# Fitting a minibinder to a nucleotidyl transferase domain

A phenylalanine on a β-strand is the landmark of this site, with helices and loops placing hydrophobic and charged side chains around it. It belongs to our target, a polymerase nucleotidyl transferase domain-containing protein from Clostridiaceae.

Target sequence: MKLLNDLKLNKIDNLISLAVFGSYGTKYWREGNSDIDILVLIIKRYDIMDEINLEEIILPILKKFFNYENIHLTFLNMSDYDNRLAKQYLDSKNKLIIDEFKEIDFRLYVNKYLRENEWLIRKTREDSKLLEDINGSRL

Starting minibinder, 65 residues: DYLEEAIRDYLKRKRKEGFEKVTESDVEFIIYLFEEFGKEKGDVELRNELRDFLREVLRALKERQ

Here is the predicted structure of the unmutated complex.
């Protein structure tokens, strides 16, 4: 298993960090079949062509580093702190941090959002489970 | 919500038809969709689906030249 923190990557404008998520490094990852899924945390959203251009810069570097072709990049920016992928970023244990201040800010926003919405998230799960129990094939 | 589902159906259709049949008008429409959803919070997955699709289209066009 390769650790992103061992990758030497020059500072790139707008790029905060890279984080492995998904199955890589777990027992569910299958070499040759599975992708290596990487979150690309950026400060602010680019136009689509600027995102493609950034991918064209970093993807070859990652393929060489991992010695693996099937790498998928998912872009996330500072304003996406309330998206479900922001939690996966927070939980990732395999990161390369490039802009330390911005990365800390992002994690603080994500943690704040999760704390402030803990009740609603829990209530939503309880209601979904109740609906499953009512609507399921319990006949 | 319903707009996101329509966009995903559009992309699914274009994938089934093959990237060689994607026109300049389709590319411009995809760029427009990406920019419009950039103004909406919470559409991270769809933004990435649009980017992935356009990247594959541009790669296919480059290989034909």
């Amino acid at each position: 298993m390769k650790l992103l923190n061992d990758l030497k990557l020059n500072k790139i404008d707008n790029l905060i960090s890279l984080a492995v998520f998904g199955s890589y490094g777990t027992k569910y990852w299958r070499e040759g079949n599975s992708d290596i899924d990487i979150l690309v945390l950026i400060i602010k959203r680019y136009d689509i062509m600027d995102e493609i251009n950034l991918e064209e810069i970093i993807l070859p570097i990652l393929k060489k580093f991992f010695n693996y072709e099937n790498i998928h990049l998912t872009f996330l920016n500072m304003s996406d702190y309330d998206n479900r992928l922001a939690k996966q970023y927070l939980d990732s244990k395999n990161k390369l941090i490039i802009d330390e201040f911005k990365e800390i800010d992002f994690r603080l926003y994500v943690n704040k959002y999760l704390r402030e919405n803990e009740w609603l998230i829990r209530k939503t799960r309880e209601d979904s489970k109740l609906l499953e129990d009512i609507n399921g094939s319990r006949l | 919500d319903y707009l996101e589902e329509a966009i995903r159906d559009y992309l699914k259709r274009k994938r089934k038809e093959g990237f060689e049949k994607v026109t300049e008008s389709d590319v411009e429409f995809i760029i427009y969709l990406f920019e419009e959803f950039g103004k909406e919070k919470g559409d991270v997955e769809l933004r990435n689906e649009l980017r992935d699709f356009l990247r594959e289209v541009l790669r296919a066009l480059k290989e034909r030249q």

The structures and binding effects described here are model predictions, and experiments might show something different. Each step is compared with the incumbent, the best design so far, and is carried forward only if it ranks higher. Residues are the binder's unless labelled as the target's.

## Helix 3 and its approach from helix 2

Step 1, V44W+E45Q, ranks lower than the start. It places a bulky ring early in helix 3 and neutralizes the acid beside it. Neither design docks reliably in the model, so contacts cannot explain the drop.

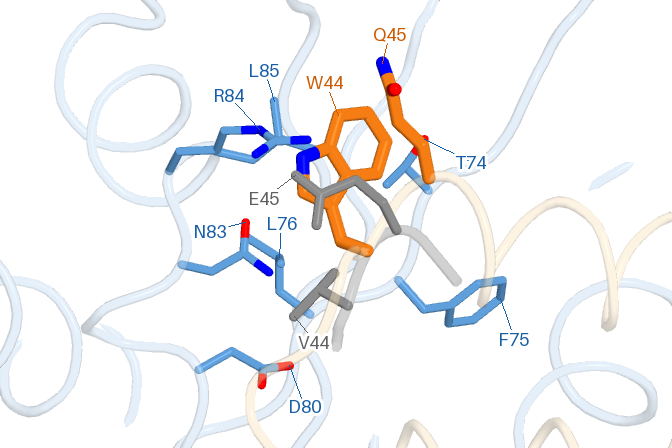
V44W+E45Q, with old side chains in gray, new ones in orange, and target residues including L76, D80, N83 and R84 in blue. The close-ups each come from a single predicted structure, whose polar contacts are dashed; the text follows the consensus of the predictions, so the two can differ.

Step 2, L58R, leaves the ranking essentially unchanged. A hydrophobic side chain late in helix 3 becomes charged, and the binder's placement remains uncertain.

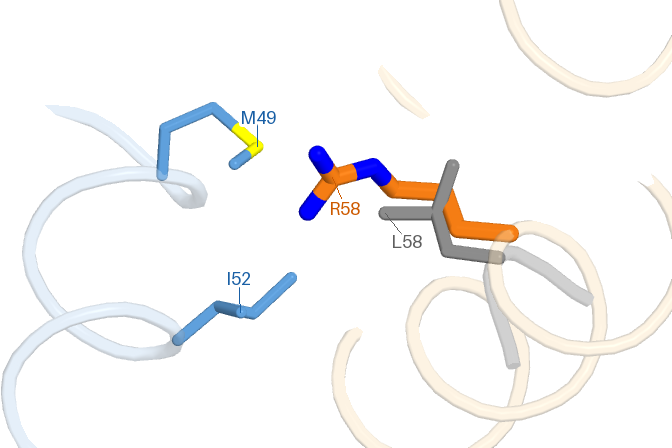
L58R, shown with target M49 and I52.

Step 3, K41F+V44R, is predicted to weaken binding. The loop before helix 3 loses a positive charge and the helix gains one, but there is again no dependable pose to interpret.

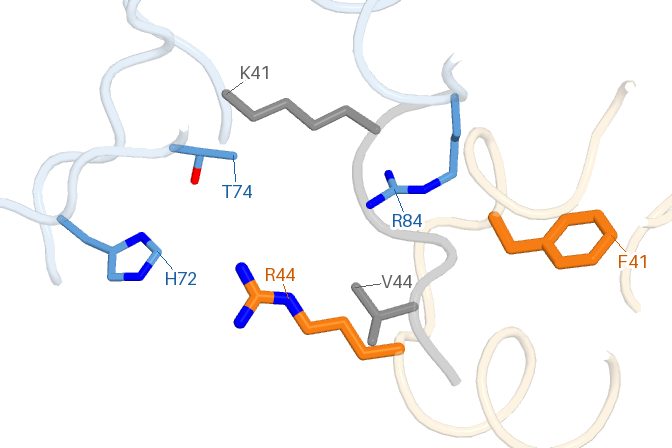
K41F+V44R with target H72, T74 and R84, the old binder overlaid on the new pose.

Step 4, G38V, ranks higher and becomes the incumbent. The binder now has a well-defined pose, although V38, in helix 2, makes no consistent contact with the target. The benefit may be indirect: replacing flexible glycine could steady the backbone leading into the loop.

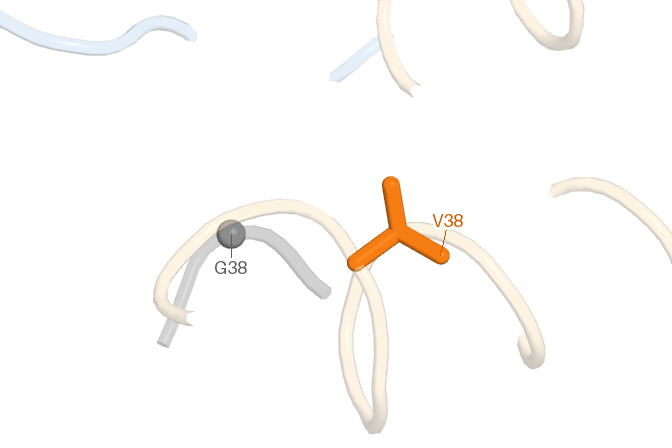
G38V, with the old binder overlaid on the new pose and no target residue near enough to draw.

## The hydrophobic patch and its charged border

With step 5, F34M+L58M, predicted binding is weaker. In the incumbent, F34 in helix 2 rests against target D47 and I48, while L58 meets target M49. The variant no longer docks reliably. Flexible methionines may fit this patch less firmly, though neither can be blamed individually.

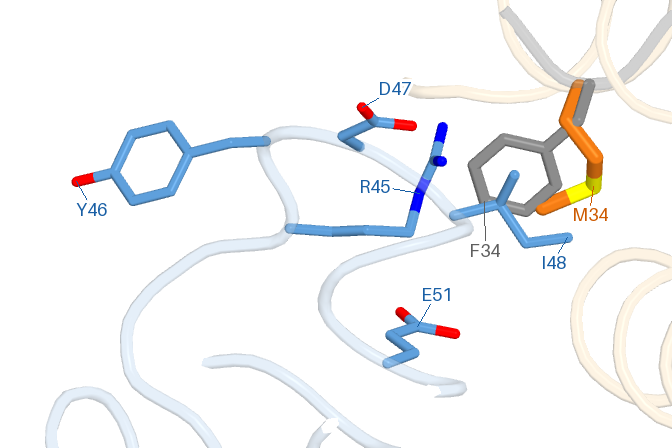
F34M beside target Y46, D47 and I48.

Step 6, V44L+R51Y, ranks far lower, and the pose becomes uncertain. The incumbent's V44 nestles against target L76, D80 and N83, where leucine may be too large. Its R51, also in helix 3, lies against target I48, I52 and F75, forms salt bridges with target E51 and E55, and hydrogen-bonds to the backbone of target L73. Arginine suits this mixed surface because it has a hydrocarbon stem and a charged tip. Tyrosine could pack there but cannot supply the charge.

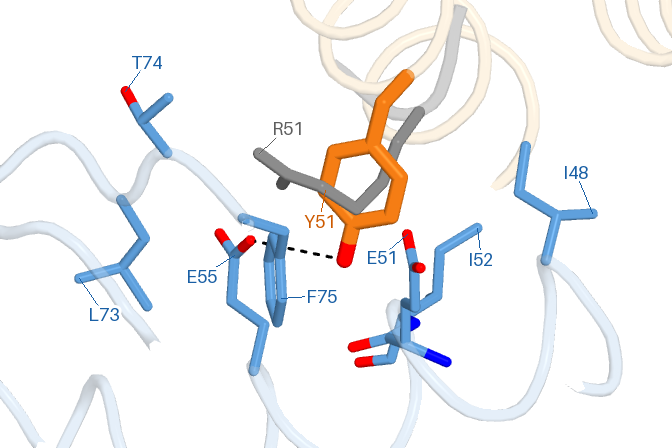
R51Y among target I48, E51, E55, L73 and F75.

Step 7, V44L+L54W, is predicted to weaken binding greatly. The incumbent's L54, farther along helix 3, touches target I48. Enlarging both side chains leaves no reliable pose, which suggests crowding. Since V44L also appears in step 6, it could contribute to both losses.

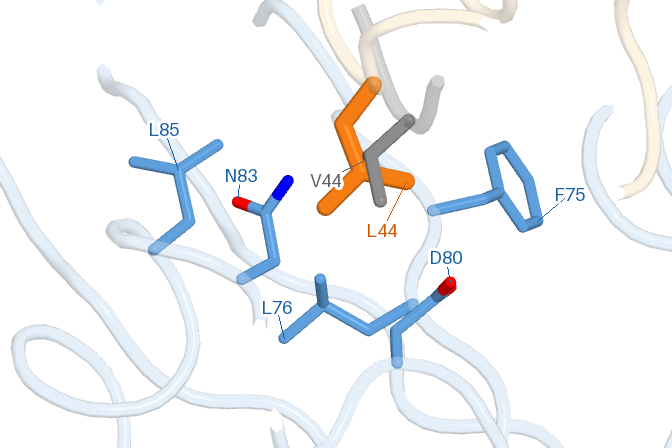
V44L near target L76, D80 and N83.

Step 8, F34H+R55K, ranks about level with the incumbent. H34 keeps the contacts with target D47 and I48. In helix 3, K55 preserves the salt bridge to target E55 and also touches target I52. Hydrogen bonds appear from the E40 backbone to target R45 and from E45 to target N83, while R51 leaves target I52. These rearrangements bring no net gain.

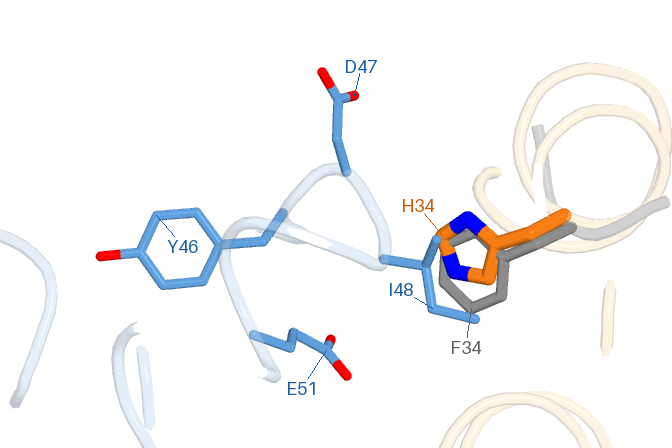
F34H with target Y46, D47, I48 and E51.

Step 9, F34H alone, also makes no appreciable difference to predicted binding. Histidine meets target D47 and I48 as phenylalanine does, so a smaller, more polar ring seems sufficient. Comparison with step 8 suggests that R55K is roughly neutral too.

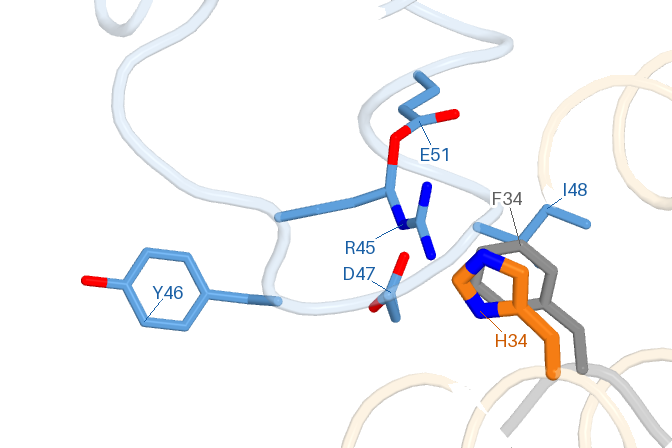
F34H beside target R45, Y46, D47 and I48.

After step 10, E40Q+R55K, the ranking again holds steady. E40, in the loop, forms a salt bridge with target R45, whereas Q40 only grazes it. K55 behaves as before. The loop's salt bridge appears dispensable, perhaps because water competes well for those charges. The incumbent still carries only G38V.

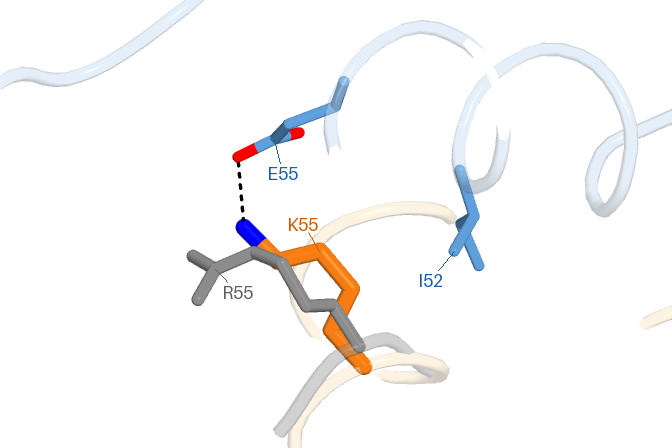
R55K alongside target I52 and E55.

## The target's strand and the loop beside its helix

Step 11, N48D+R51Y, ranks far lower. In the incumbent, N48 in helix 3 sits against target T74 and F75 and hydrogen-bonds to the latter's backbone. Aspartate lacks asparagine's hydrogen-bond donor, and tyrosine removes the charge that pairs with target E51 and E55. Either change could explain why the variant has no dependable pose.

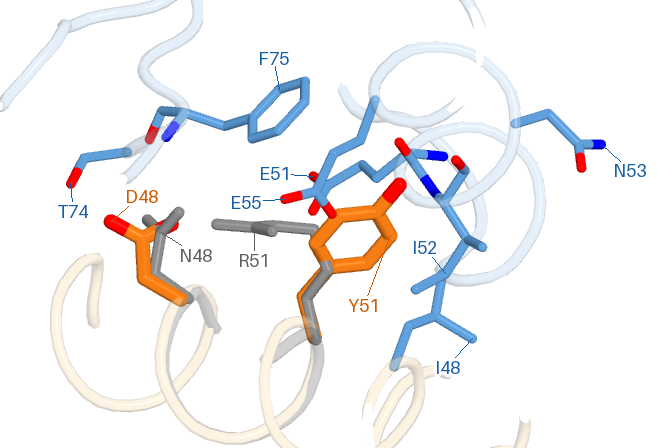
N48D+R51Y overlaid on the earlier pose, with target E51, E55, T74 and F75.

Step 12, R15K+E35F, is predicted to strengthen binding greatly, and both substitutions are carried forward. Position 15, in helix 1, has no lasting target contact with either side chain. E35, in helix 2, hydrogen-bonds to the backbone of target I48 but sits close to the like charge of target D47. F35 instead leans on target Y46, as F34 and V38 now do, while K39 loses its contacts with target R45. Relief of repulsion and new packing are both plausible causes, although R15K cannot be excluded.

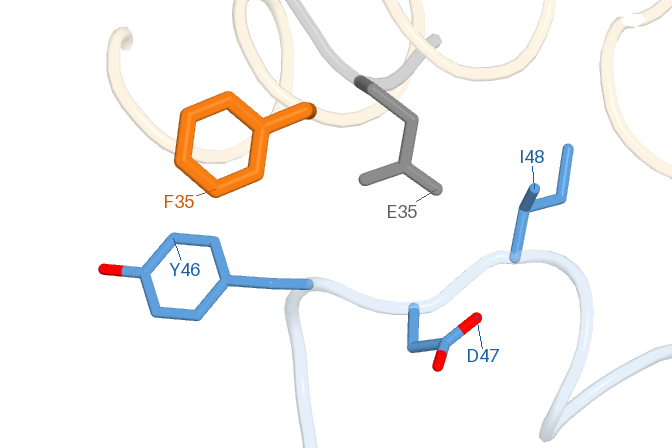
E35F next to target Y46, D47 and I48.

Predicted binding is much weaker after step 13, V38A+R51Y, and the docking becomes uncertain. The incumbent's V38 now touches target R45 and Y46, which alanine may be too short to reach. R51Y has accompanied a large loss with three different partners, strongly suggesting that the arginine's salt bridges and backbone hydrogen bond matter, though none of these variants isolates it.

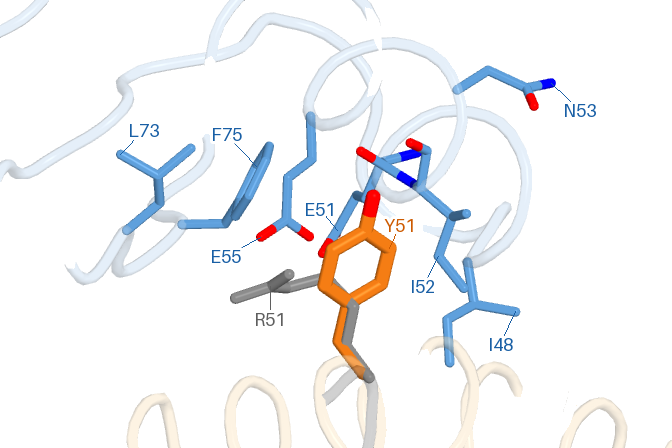
R51Y overlaid on the earlier pose, with target I48, E51, E55 and L73.

Step 14, N48R+D52H, ranks far lower. Besides the N48 bond to the target strand, the incumbent has a hydrogen bond from D52, a helical turn away, to target H72. Histidine removes a negative charge near target E55, yet the variant finds no reliable placement. Any relief may be outweighed by disruption along the strand, where arginine could be too long.

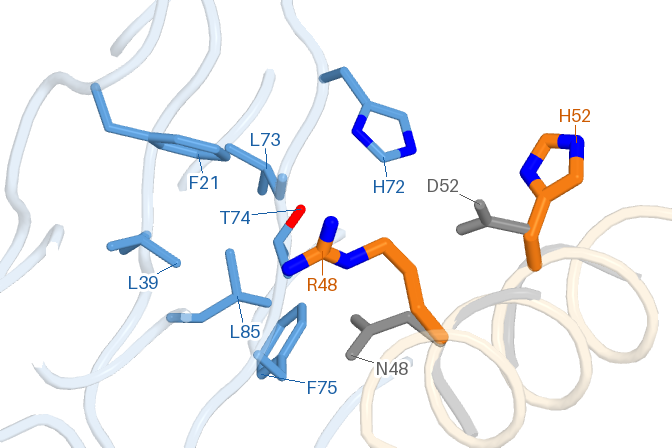
N48R+D52H overlaid on the earlier pose, with target H72, T74 and F75.

Step 15, N48Y+L54Q, is predicted to weaken binding sharply, with the pose again in doubt. A bulky ring replaces the small amide at target F75, and a polar amide replaces the leucine against target I48 and I52. Both look like poor chemical matches, but their effects cannot be separated.

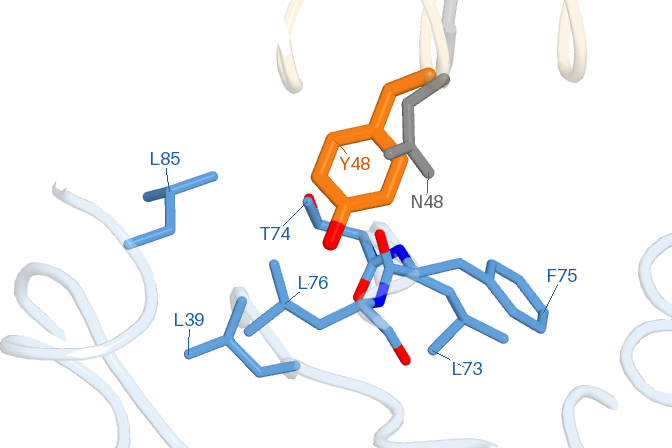
N48Y overlaid on the earlier pose, with target T74, F75 and L76.

Step 16, F34H+F35A, ranks higher and becomes the incumbent. F34 had touched target Y46, I48 and E51, whereas H34 meets target D47 and I48. A35 and V38 make no steady target contact, and K41 loses a salt bridge to target D82. Meanwhile, K39 regains its packing and backbone hydrogen bond with target R45 and forms a salt bridge with target D47.

An aromatic ring at position 35 therefore seems unnecessary, and step 12 may owe more to removing the acid. F34H is neutral in step 9, but its neighbour differs here, so the credit stays with the pair.

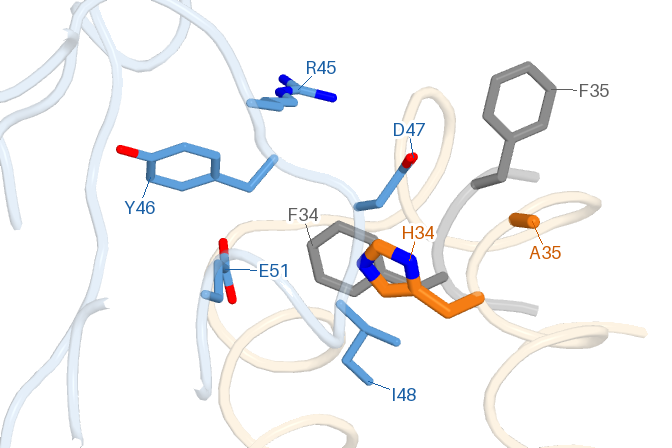
F34H+F35A with target R45, Y46, D47 and I48.

With step 17, K39M+R55K, predicted binding is far weaker. M39 retains the backbone hydrogen bond to target R45 and the packing against target R45 and Y46, but loses both packing and salt bridge with target D47. K55 still pairs with target E55. Because R55K is tolerated in earlier steps, losing the charge at position 39 is the likelier cause.

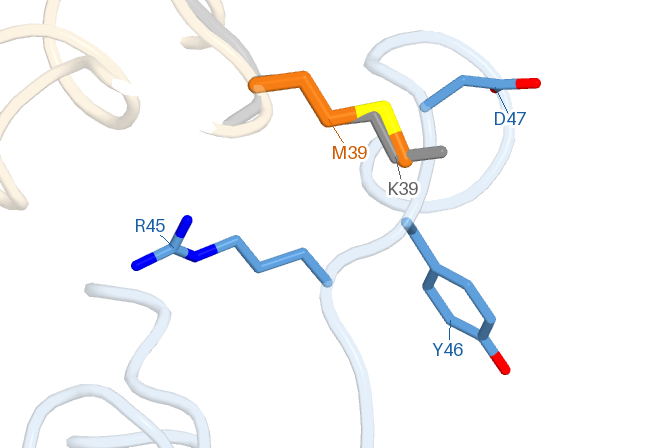
K39M beside target R45, Y46 and D47.

## The whole interface

The best design comes from step 16. It carries R15K+F34H+E35A+G38V, ranks far higher than the start, and has a confidently predicted interface.

Final sequence: DYLEEAIRDYLKRKKKEGFEKVTESDVEFIIYLHAEFVKEKGDVELRNELRDFLREVLRALKERQ

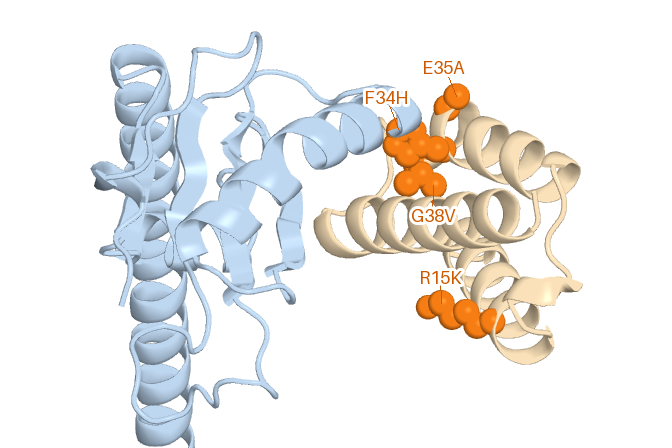
The final complex, with the target in pale blue, the binder in pale orange, and side chains that differ from the start as orange spheres.

The predictions favor a helix 3 that joins the target's strand to its neighbouring helix. That means a small amide at position 48 for the backbone of target F75, arginine at 51 for target E51, E55 and the L73 backbone, and arginine or lysine at 55. Aliphatic side chains supply the packing: V44 against target L76, L54 against target I48 and I52, and I31 and L58 against target M49.

Around target D47, the predictions favor lysine at 39, a ring at 34, an uncharged residue at 35, and valine over glycine at 38. They point away from an acid beside target D47, from losing the positive charge at 39 or 51, and from added bulk at 44, 48 or 54. These cautions rest on paired substitutions, so each is an inference about the individual position.